# Mutations at the interface of a minibinder and an M48 family metallopeptidase

The starting design was a 65-residue minibinder with three helices, set against an M48 family metallopeptidase from Pseudomonadota, or possibly one domain of it. All structures and binding effects described here were computed predictions, not measurements.

Target sequence: MTLPHARKSGSLPPRGALAGLGLPGTGKVPQLTLRLEAAAPDGDAPWRAGGSVVFLGASLRLVLDTACRTPERIGEELHLPLPPAATPRQIRDAAESWLRDEASRSFTAIVTQKSALAGRRSPDIALVFGKRSDWVQRDGDKLRCHWRLIEQLPTVIEQVLGRALAAMQPAPVCDDLFAVA

Starting design: GPWEQMKRLLLSIGRKNATIEEIREMIAVLALLIERYKGSDQPDPYETQKETKAELEKVLAEKEQ

Backbone model:
């Protein structure tokens, strides 16, 4: 291990002024906290202990639980591995990370099942996060699904994904055989 | 937008394919989402979901007669 520094950070040490002195991210402005409390305009403030998220058409209550190592659903609660002093952003990031993982798993499972029943190859699933993105977009042999679709009832999710699958060109083998030749 | 797209889908499901109980479930989820987006500075999902809920309530009332 002749040069451990070269493998540790990936950043060049001469730019320590960018990383070390002001410590980016320290000294958060109290005014941002007031904005979140005053009007909750971008999300009300569900990002607190006792707040909630909507998952598969049900409300899950957020519980800050240092006994768990990863976010975990227990009944109608979503336990986050965060201390009581966690910031709304930390809570949002943990909860949304869990929701996105569950979305990827759920959408893949539904699409795989529907594809098998239709006798076709299952498209890959990718998540999209933009506020203006469609709920599902076809991208060649891939479905790009907005992660917030996970808030809907399972039957609604199945309808959205089923319609997207049906709108994907059914593999008209004749055209592909000609193109492959 | 995407929220108007969802409104059209939910109304299509409610008018064409859903049972009374399924419509009630859809209305209940809309109530959850309306509360979740209350006070958002992006009013489209809040207002669109309220419109969708009101329309599904009309569909439910017609089916229960």
């Amino acid at each position: 291990m002749t040069l451990p520094h070269a493998r540790k950070s990936g950043s060049l040490p001469p730019r320590g002024a960018l990383a070390g002195l002001g410590l980016p991210g320290t000294g958060k402005v109290p005014q941002l906290t007031l904005r979140l409390e005053a009007a909750a305009p971008d999300g009300d403030a569900p990002w607190r202990a006792g707040g909630s998220v909507v998952f598969l058409g049900a409300s899950l209550r957020l519980v800050l639980d240092t006994a768990c190592r990863t976010p975990e659903r227990i009944g109608e609660e979503l336990h986050l591995p965060l201390p009581p002093a966690a910031t709304p952003r930390q809570i949002r990031d943990a909860a949304e990370s869990w929701l996105r993982d569950e979305a990827s798993r759920s959408f893949t499972a539904i699409v795989t099942q529907k594809s098998a029943l239709a006798g076709r190859r299952s498209p890959d699933i990718a998540l999209v996060f933009g506020k203006r993105s469609d709920w599902v977009q076809r991208d060649g042999d891939k479905l790009r699904c907005h992660w917030r679709l996970i808030e809907q009832l399972p039957t609604v999710i199945e309808q959205v994904l089923g319609r997207a699958l049906a709108a994907m060109q059914p593999a008209p083998v004749c055209d592909d055989l000609f193109a492959v030749a | 937008g995407p929220w108007e797209q969802m409104k059209r889908l939910l109304l299509s499901i409610g008018r064409k394919n859903a049972t009374i109980e399924e419509i009630r479930e859809m209305i209940a989820v809309l109530a959850l989402l309306i509360e979740r987006y209350k006070g958002s500075d992006q009013p489209d999902p809040y207002e669109t979901q309220k419109e969708t809920k009101a329309e599904l309530e009309k569909v439910l009332a017609e089916k229960e007669q």

Binder P2, W3 and M6 gathered around W135 in a target loop, while L9, L10 and I13 of the binder's first helix lay against target R163, V156 and Q159, respectively. On the binder's second helix, V29, L32 and L33 covered a patch that included target V54, G57, A58 and L153, and Y37 hydrogen-bonded to target R148 and E151. Each mutant was compared with the template, the best design up to that point.

## 1. S12->E

For the S12->E mutant, the interface was predicted to bind no differently from the template's. In the binder's first helix, serine had only grazed target R163, whereas the longer, acidic glutamate formed a salt bridge with it. The pairing may have done little more than repay the cost of drawing both charges away from water. The template was kept.

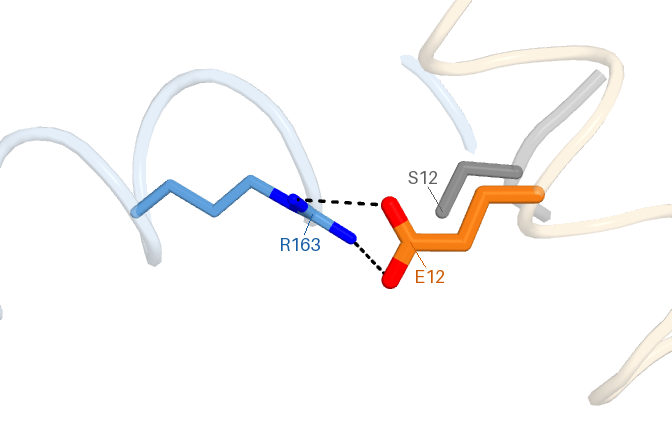
S12->E beside target R163, with the old side chain in gray, the new one in orange and target residues in blue. Here and below, any dashes link polar atoms that lie close in one sampled model; the text follows the consensus of the predictions, so the two can differ.

## 2. Q49->T

Of the template and the Q49->T mutant, neither was the better predicted binder, so the template stayed. Position 49, in the binder's third helix, made no lasting target contact as glutamine or threonine, which probably explains the indifference.

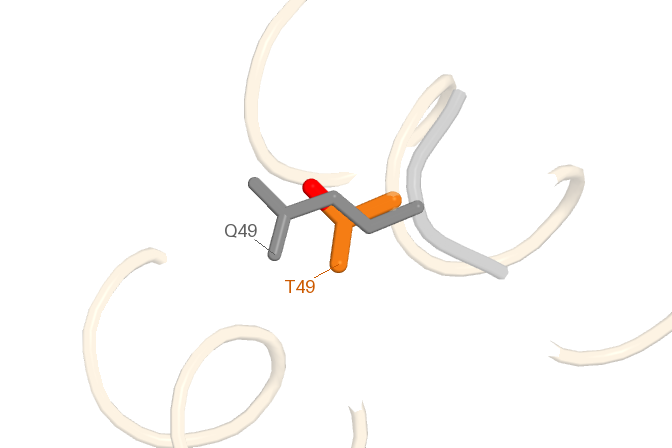
Q49->T, with no target residue near enough to be drawn.

## 3. M6->F and V29->Q

Predicted binding by the M6->F, V29->Q mutant trailed far behind that of the template, and it was discarded. In the binder's first helix, phenylalanine kept methionine's contacts with target W135 and Q152 but lost V156. In the second, glutamine retained valine's packing on target G57 and L153 and added hydrogen bonds to Q152 and the L153 backbone.

The binder shifted, and its L32 left target S59. A rigid ring and a longer polar side chain may both have fitted poorly where nonpolar, aliphatic residues had sat, but their effects could not be separated.

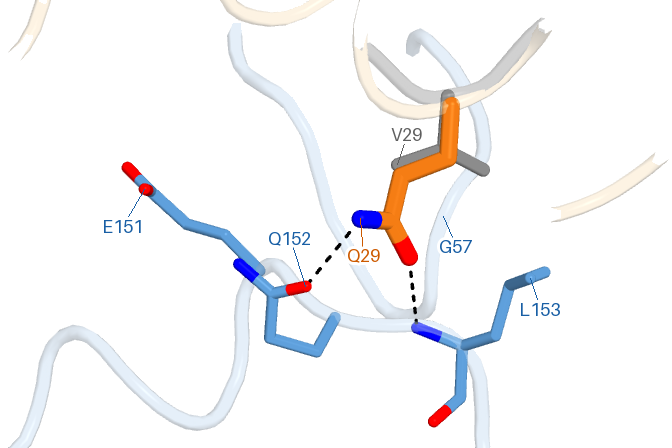
V29->Q among target G57, E151, Q152 and L153.

## 4. E25->F

The E25->F mutant was predicted to bind far less strongly than the template and was set aside. Glutamate, in the binder's second helix, had scarcely reached target L153, and phenylalanine packed against it. Yet the binder moved, its L32 losing target A58 while its R36 gained a salt bridge with target E96. The ring may have won a local hydrophobic contact at the expense of the whole helix's fit.

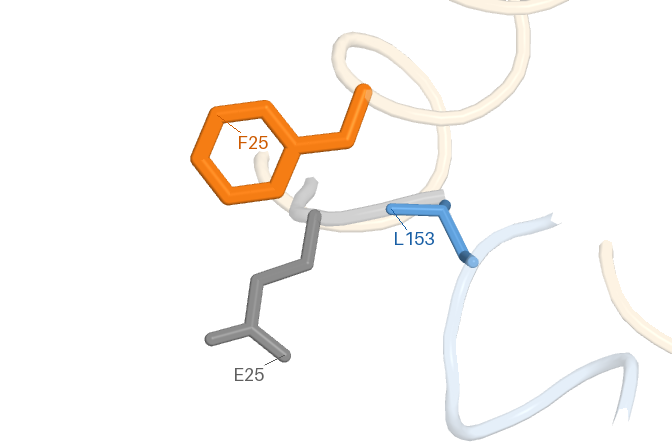
E25->F next to target L153.

## 5. L9->E and Q42->L

For the L9->E, Q42->L mutant, the interface was predicted to bind better, and this design became the template. Leucine in the binder's first helix had packed only on target R163. Glutamate formed a salt bridge with that arginine and also lay against target W135 and V160. In the binder loop, L42 packed on target K131 as glutamine had, plausibly suiting the lysine's hydrocarbon stem.

The binder settled into a new position, with its W3 hydrogen-bonded to the backbone of target K131 and its Q5 against target D134. Either mutation, or both, could have produced the gain.

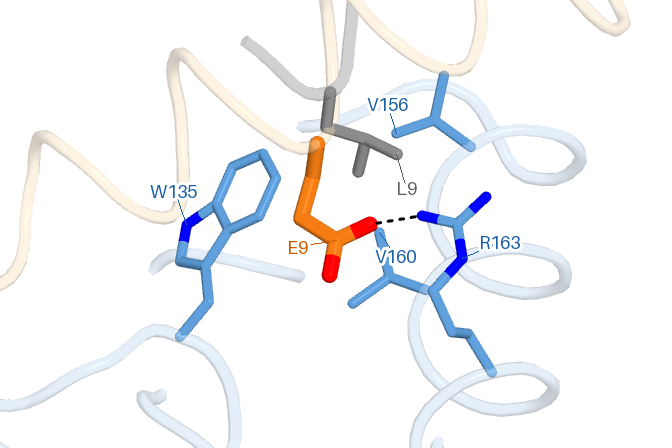
L9->E with target W135, V156, V160 and R163.

## 6. N17->V and Q49->T

Between the template and the N17->V, Q49->T mutant, the predictions favored neither, and the template remained. Valine, in the binder's first helix, could not make asparagine's hydrogen bond to target Q159 and only brushed Q159 and R163. Threonine gave up a marginal contact with target R148. Both contacts seemed dispensable, although a new hydrogen bond from binder S12 to target R163 may have compensated.

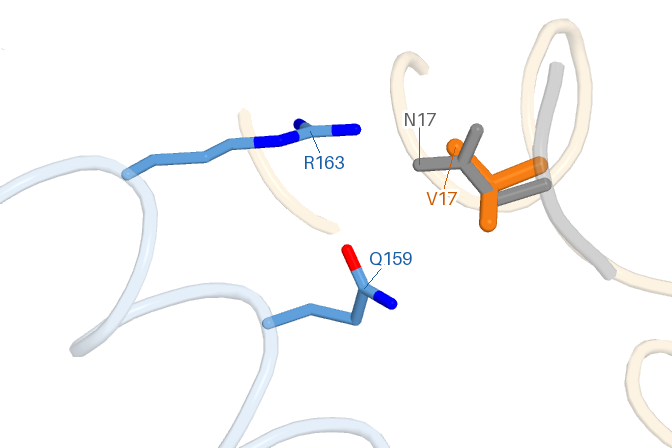
N17->V near target Q159 and R163.

## 7. E9->Q

Computed binding by the E9->Q mutant resembled that of the template, so glutamate was retained. Glutamine still packed on target W135 and V160, and a hydrogen bond to R163 replaced the salt bridge. Since the two side chains are alike in shape, reach and a polar tip apparently mattered more here than charge.

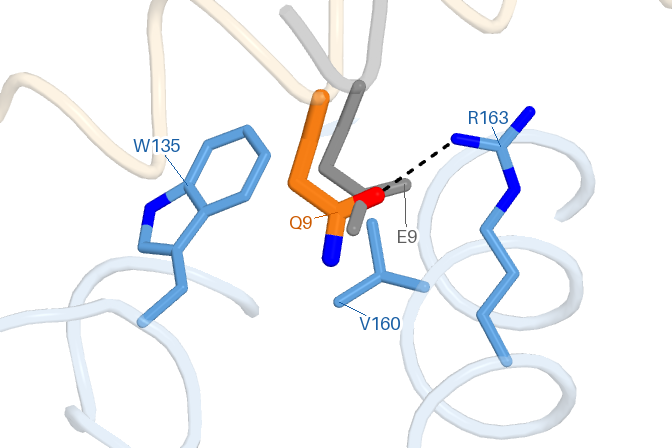
E9->Q with target W135, V160 and R163.

## 8. W3->Y and M6->Y

The W3->Y, M6->Y mutant was predicted to bind less strongly than the template and was not carried forward. Near the binder's N-terminus, tyrosine at position 3 preserved the hydrogen bond to the backbone of target K131 but lost tryptophan's packing on W135, H146 and R148. Y6 contacted target W135, as methionine had. Losing the broad indole surface was a plausible cause, though the ring at position 6 may also have contributed.

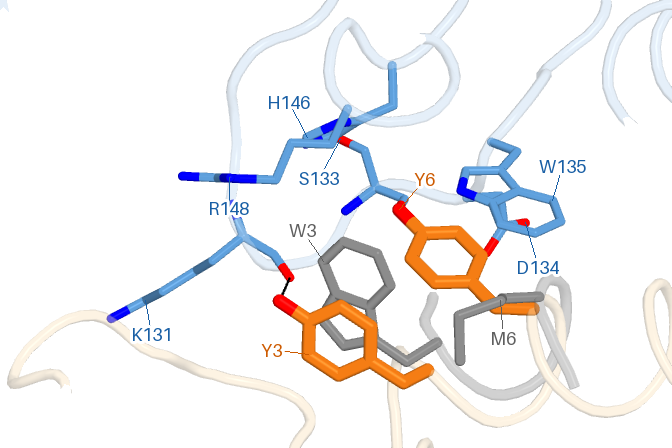
W3->Y and M6->Y with target K131, S133, D134, W135, H146 and R148.

## 9. P45->L

For the P45->L mutant, the modelled interface bound better, making it the new template. Both proline and leucine, near the start of the binder's third helix, only skimmed target R148, so direct contact did not explain the gain. Elsewhere, binder W3 gained packing on target K131 and binder S12 a hydrogen bond to target R163, while binder R36 left target S52 and V54 and neared the like-charged R148. Removing proline's backbone constraint may have let the binder settle differently.

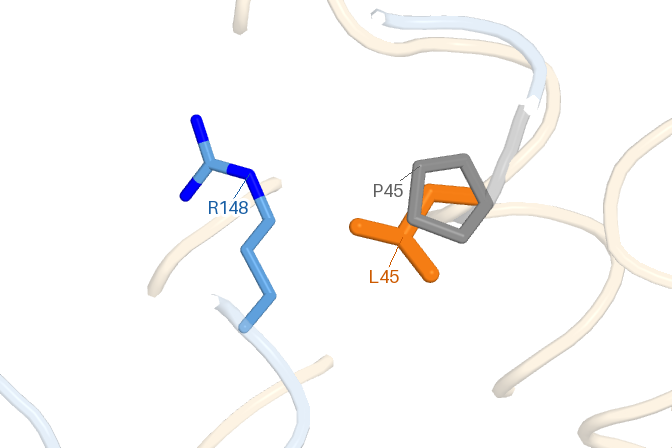
P45->L near target R148, with the old binder laid onto the new pose.

## 10. Q5->D and K38->E

Neither the template nor the Q5->D, K38->E mutant emerged as the better predicted binder, and the template stood. Glutamine in the binder's first helix had packed on target D134 and hydrogen-bonded to the backbone of W135 and V136. The shorter aspartate lost those bonds and put a negative charge beside D134, with surprisingly little apparent cost. Binder loop position 38 made no steady target contact as either lysine or glutamate.

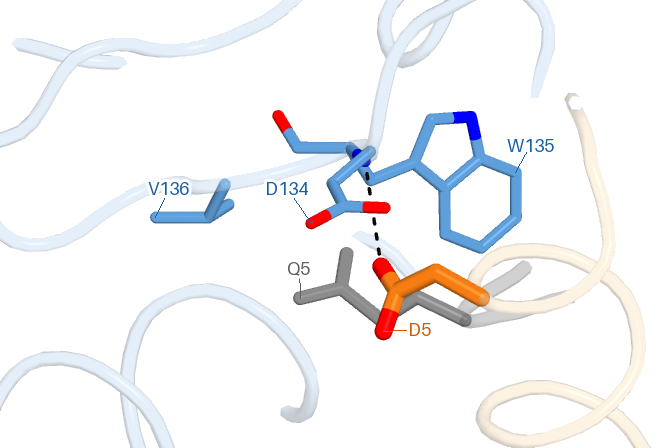
Q5->D with target D134, W135 and V136.

## 11. K38->E

Predicted binding by the K38->E mutant matched that of the template, which was kept. Neither lysine nor glutamate engaged the target consistently. The neutral result of this charge reversal alone suggested that it had not masked a penalty from Q5->D in the preceding mutant.

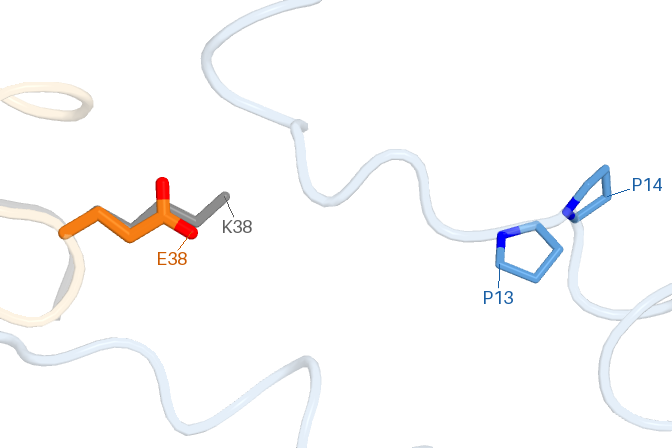
K38->E with target P13 and P14.

## 12. M6->V and K38->F

The M6->V, K38->F mutant was computed to bind about as strongly as the template and did not replace it. Valine preserved methionine's packing on target W135, and phenylalanine reached target P41 where lysine had held no contact. A smaller aliphatic residue thus seemed adequate at binder position 6, unless the new ring contact offset a loss.

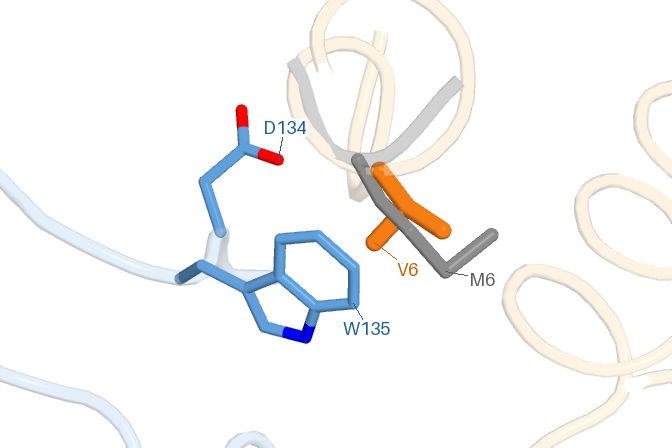
M6->V beside target D134 and W135.

## 13. K16->E and L42->E

For the K16->E, L42->E mutant, the interface was expected to bind no differently, leaving the template in place. E16, in the binder's first helix, formed a salt bridge with target R163, which lysine had not engaged. E42 exchanged leucine's packing on target K131 and R148 for a salt bridge with R148. Binder W3 also lost its hydrogen bond to target K131, so the new ion pairs may merely have balanced what was surrendered.

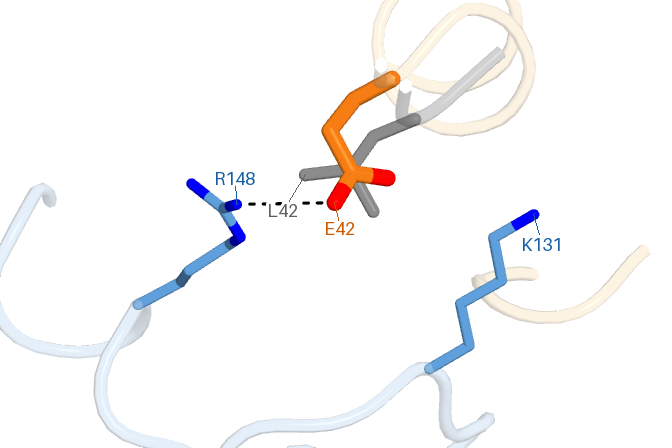
L42->E with target K131 and R148.

## 14. E35->K

Of the template and the E35->K mutant, neither was computed to bind better, and glutamate stayed. This position in the binder's second helix had no persistent target contact before or after, which probably left its charge of little consequence.

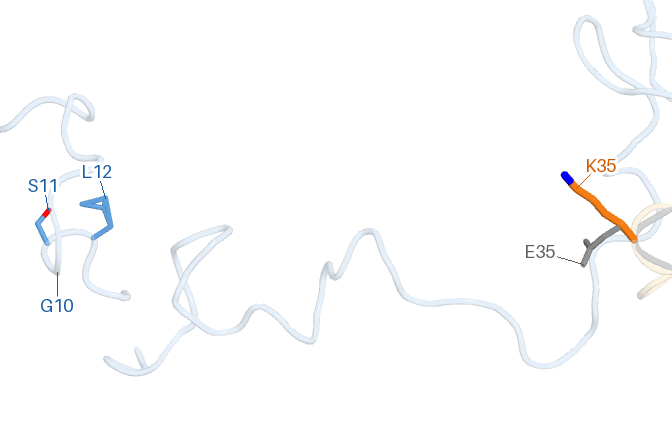
E35->K with target G10, S11 and L12.

## 15. Q5->N and E35->N

Modelled binding by the Q5->N, E35->N mutant resembled that of the template, which was again retained. Binder N5 traded glutamine's hydrogen bonds to the backbone of target W135 and V136 for bonds to S133 and D134. Binder N35 just reached target D44, where glutamate had made no steady contact. The target loop seemed to accept several polar arrangements at position 5.

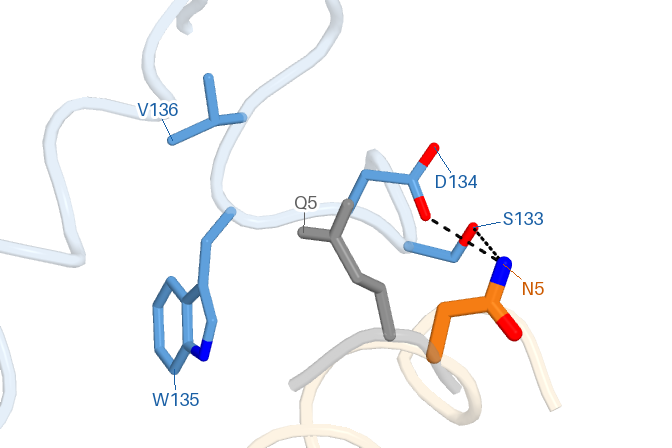
Q5->N with target S133, D134, W135 and V136.

## 16. A28->G

The A28->G mutant was expected to bind as strongly as the template and was not adopted. Neither residue made a stable target contact from the binder's second helix. Glycine generally weakens helices, but no such cost showed in the predicted binding.

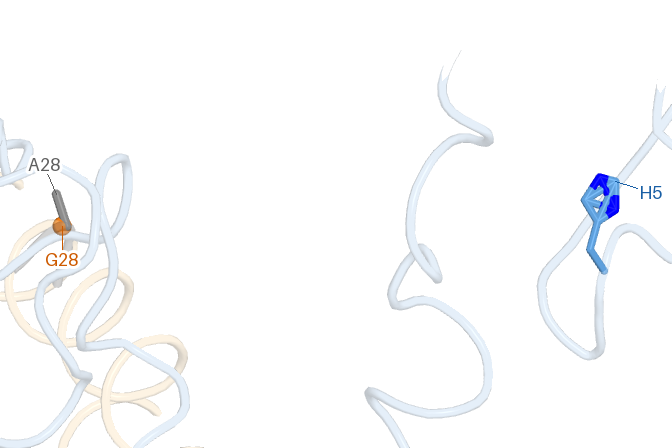
A28->G with target H5.

## The best design and what the target favored

The best design carried L9->E, Q42->L and P45->L. It was predicted to bind far better than the starting design, and its interface was modelled with confidence.

Final design: GPWEQMKRELLSIGRKNATIEEIREMIAVLALLIERYKGSDLPDLYETQKETKAELEKVLAEKEQ

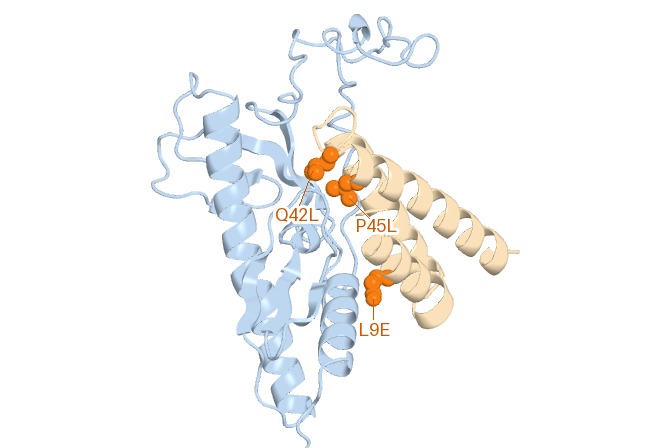
The final complex, with the target in pale blue, the binder in pale orange and side chains that differ from the start as orange spheres.

The predictions favored a nonpolar core, with binder M6 and L10 on target W135, binder L10, I13 and M26 on target V156, and binder V29, L32 and L33 on the patch around target V54, G57 and L153. Much of this core was never varied, so its importance was inferred from contacts. Around it, binder Y37 hydrogen-bonded to target R148 and E151, and binder D41 and D44 paired with target K131 and R132.

Among the binder positions varied, the predictions favored tryptophan at 3, an aliphatic residue at 6, glutamate or glutamine at 9 reaching target R163, and leucine over proline at 45. Position 42 appeared to accept leucine or glutamate, while 5, 17, 28, 35, 38 and 49 were tolerant of the changes tried.

Phenylalanine at binder position 25 was the clearest thing to avoid. Aromatic residues at 6, tyrosine at 3 and glutamine at 29 were also suspect, though each appeared only in a double mutant. Extra salt bridges from binder positions 12 and 16 to target R163 brought no predicted gain, and added contacts were a poor guide unless the whole binder remained well seated.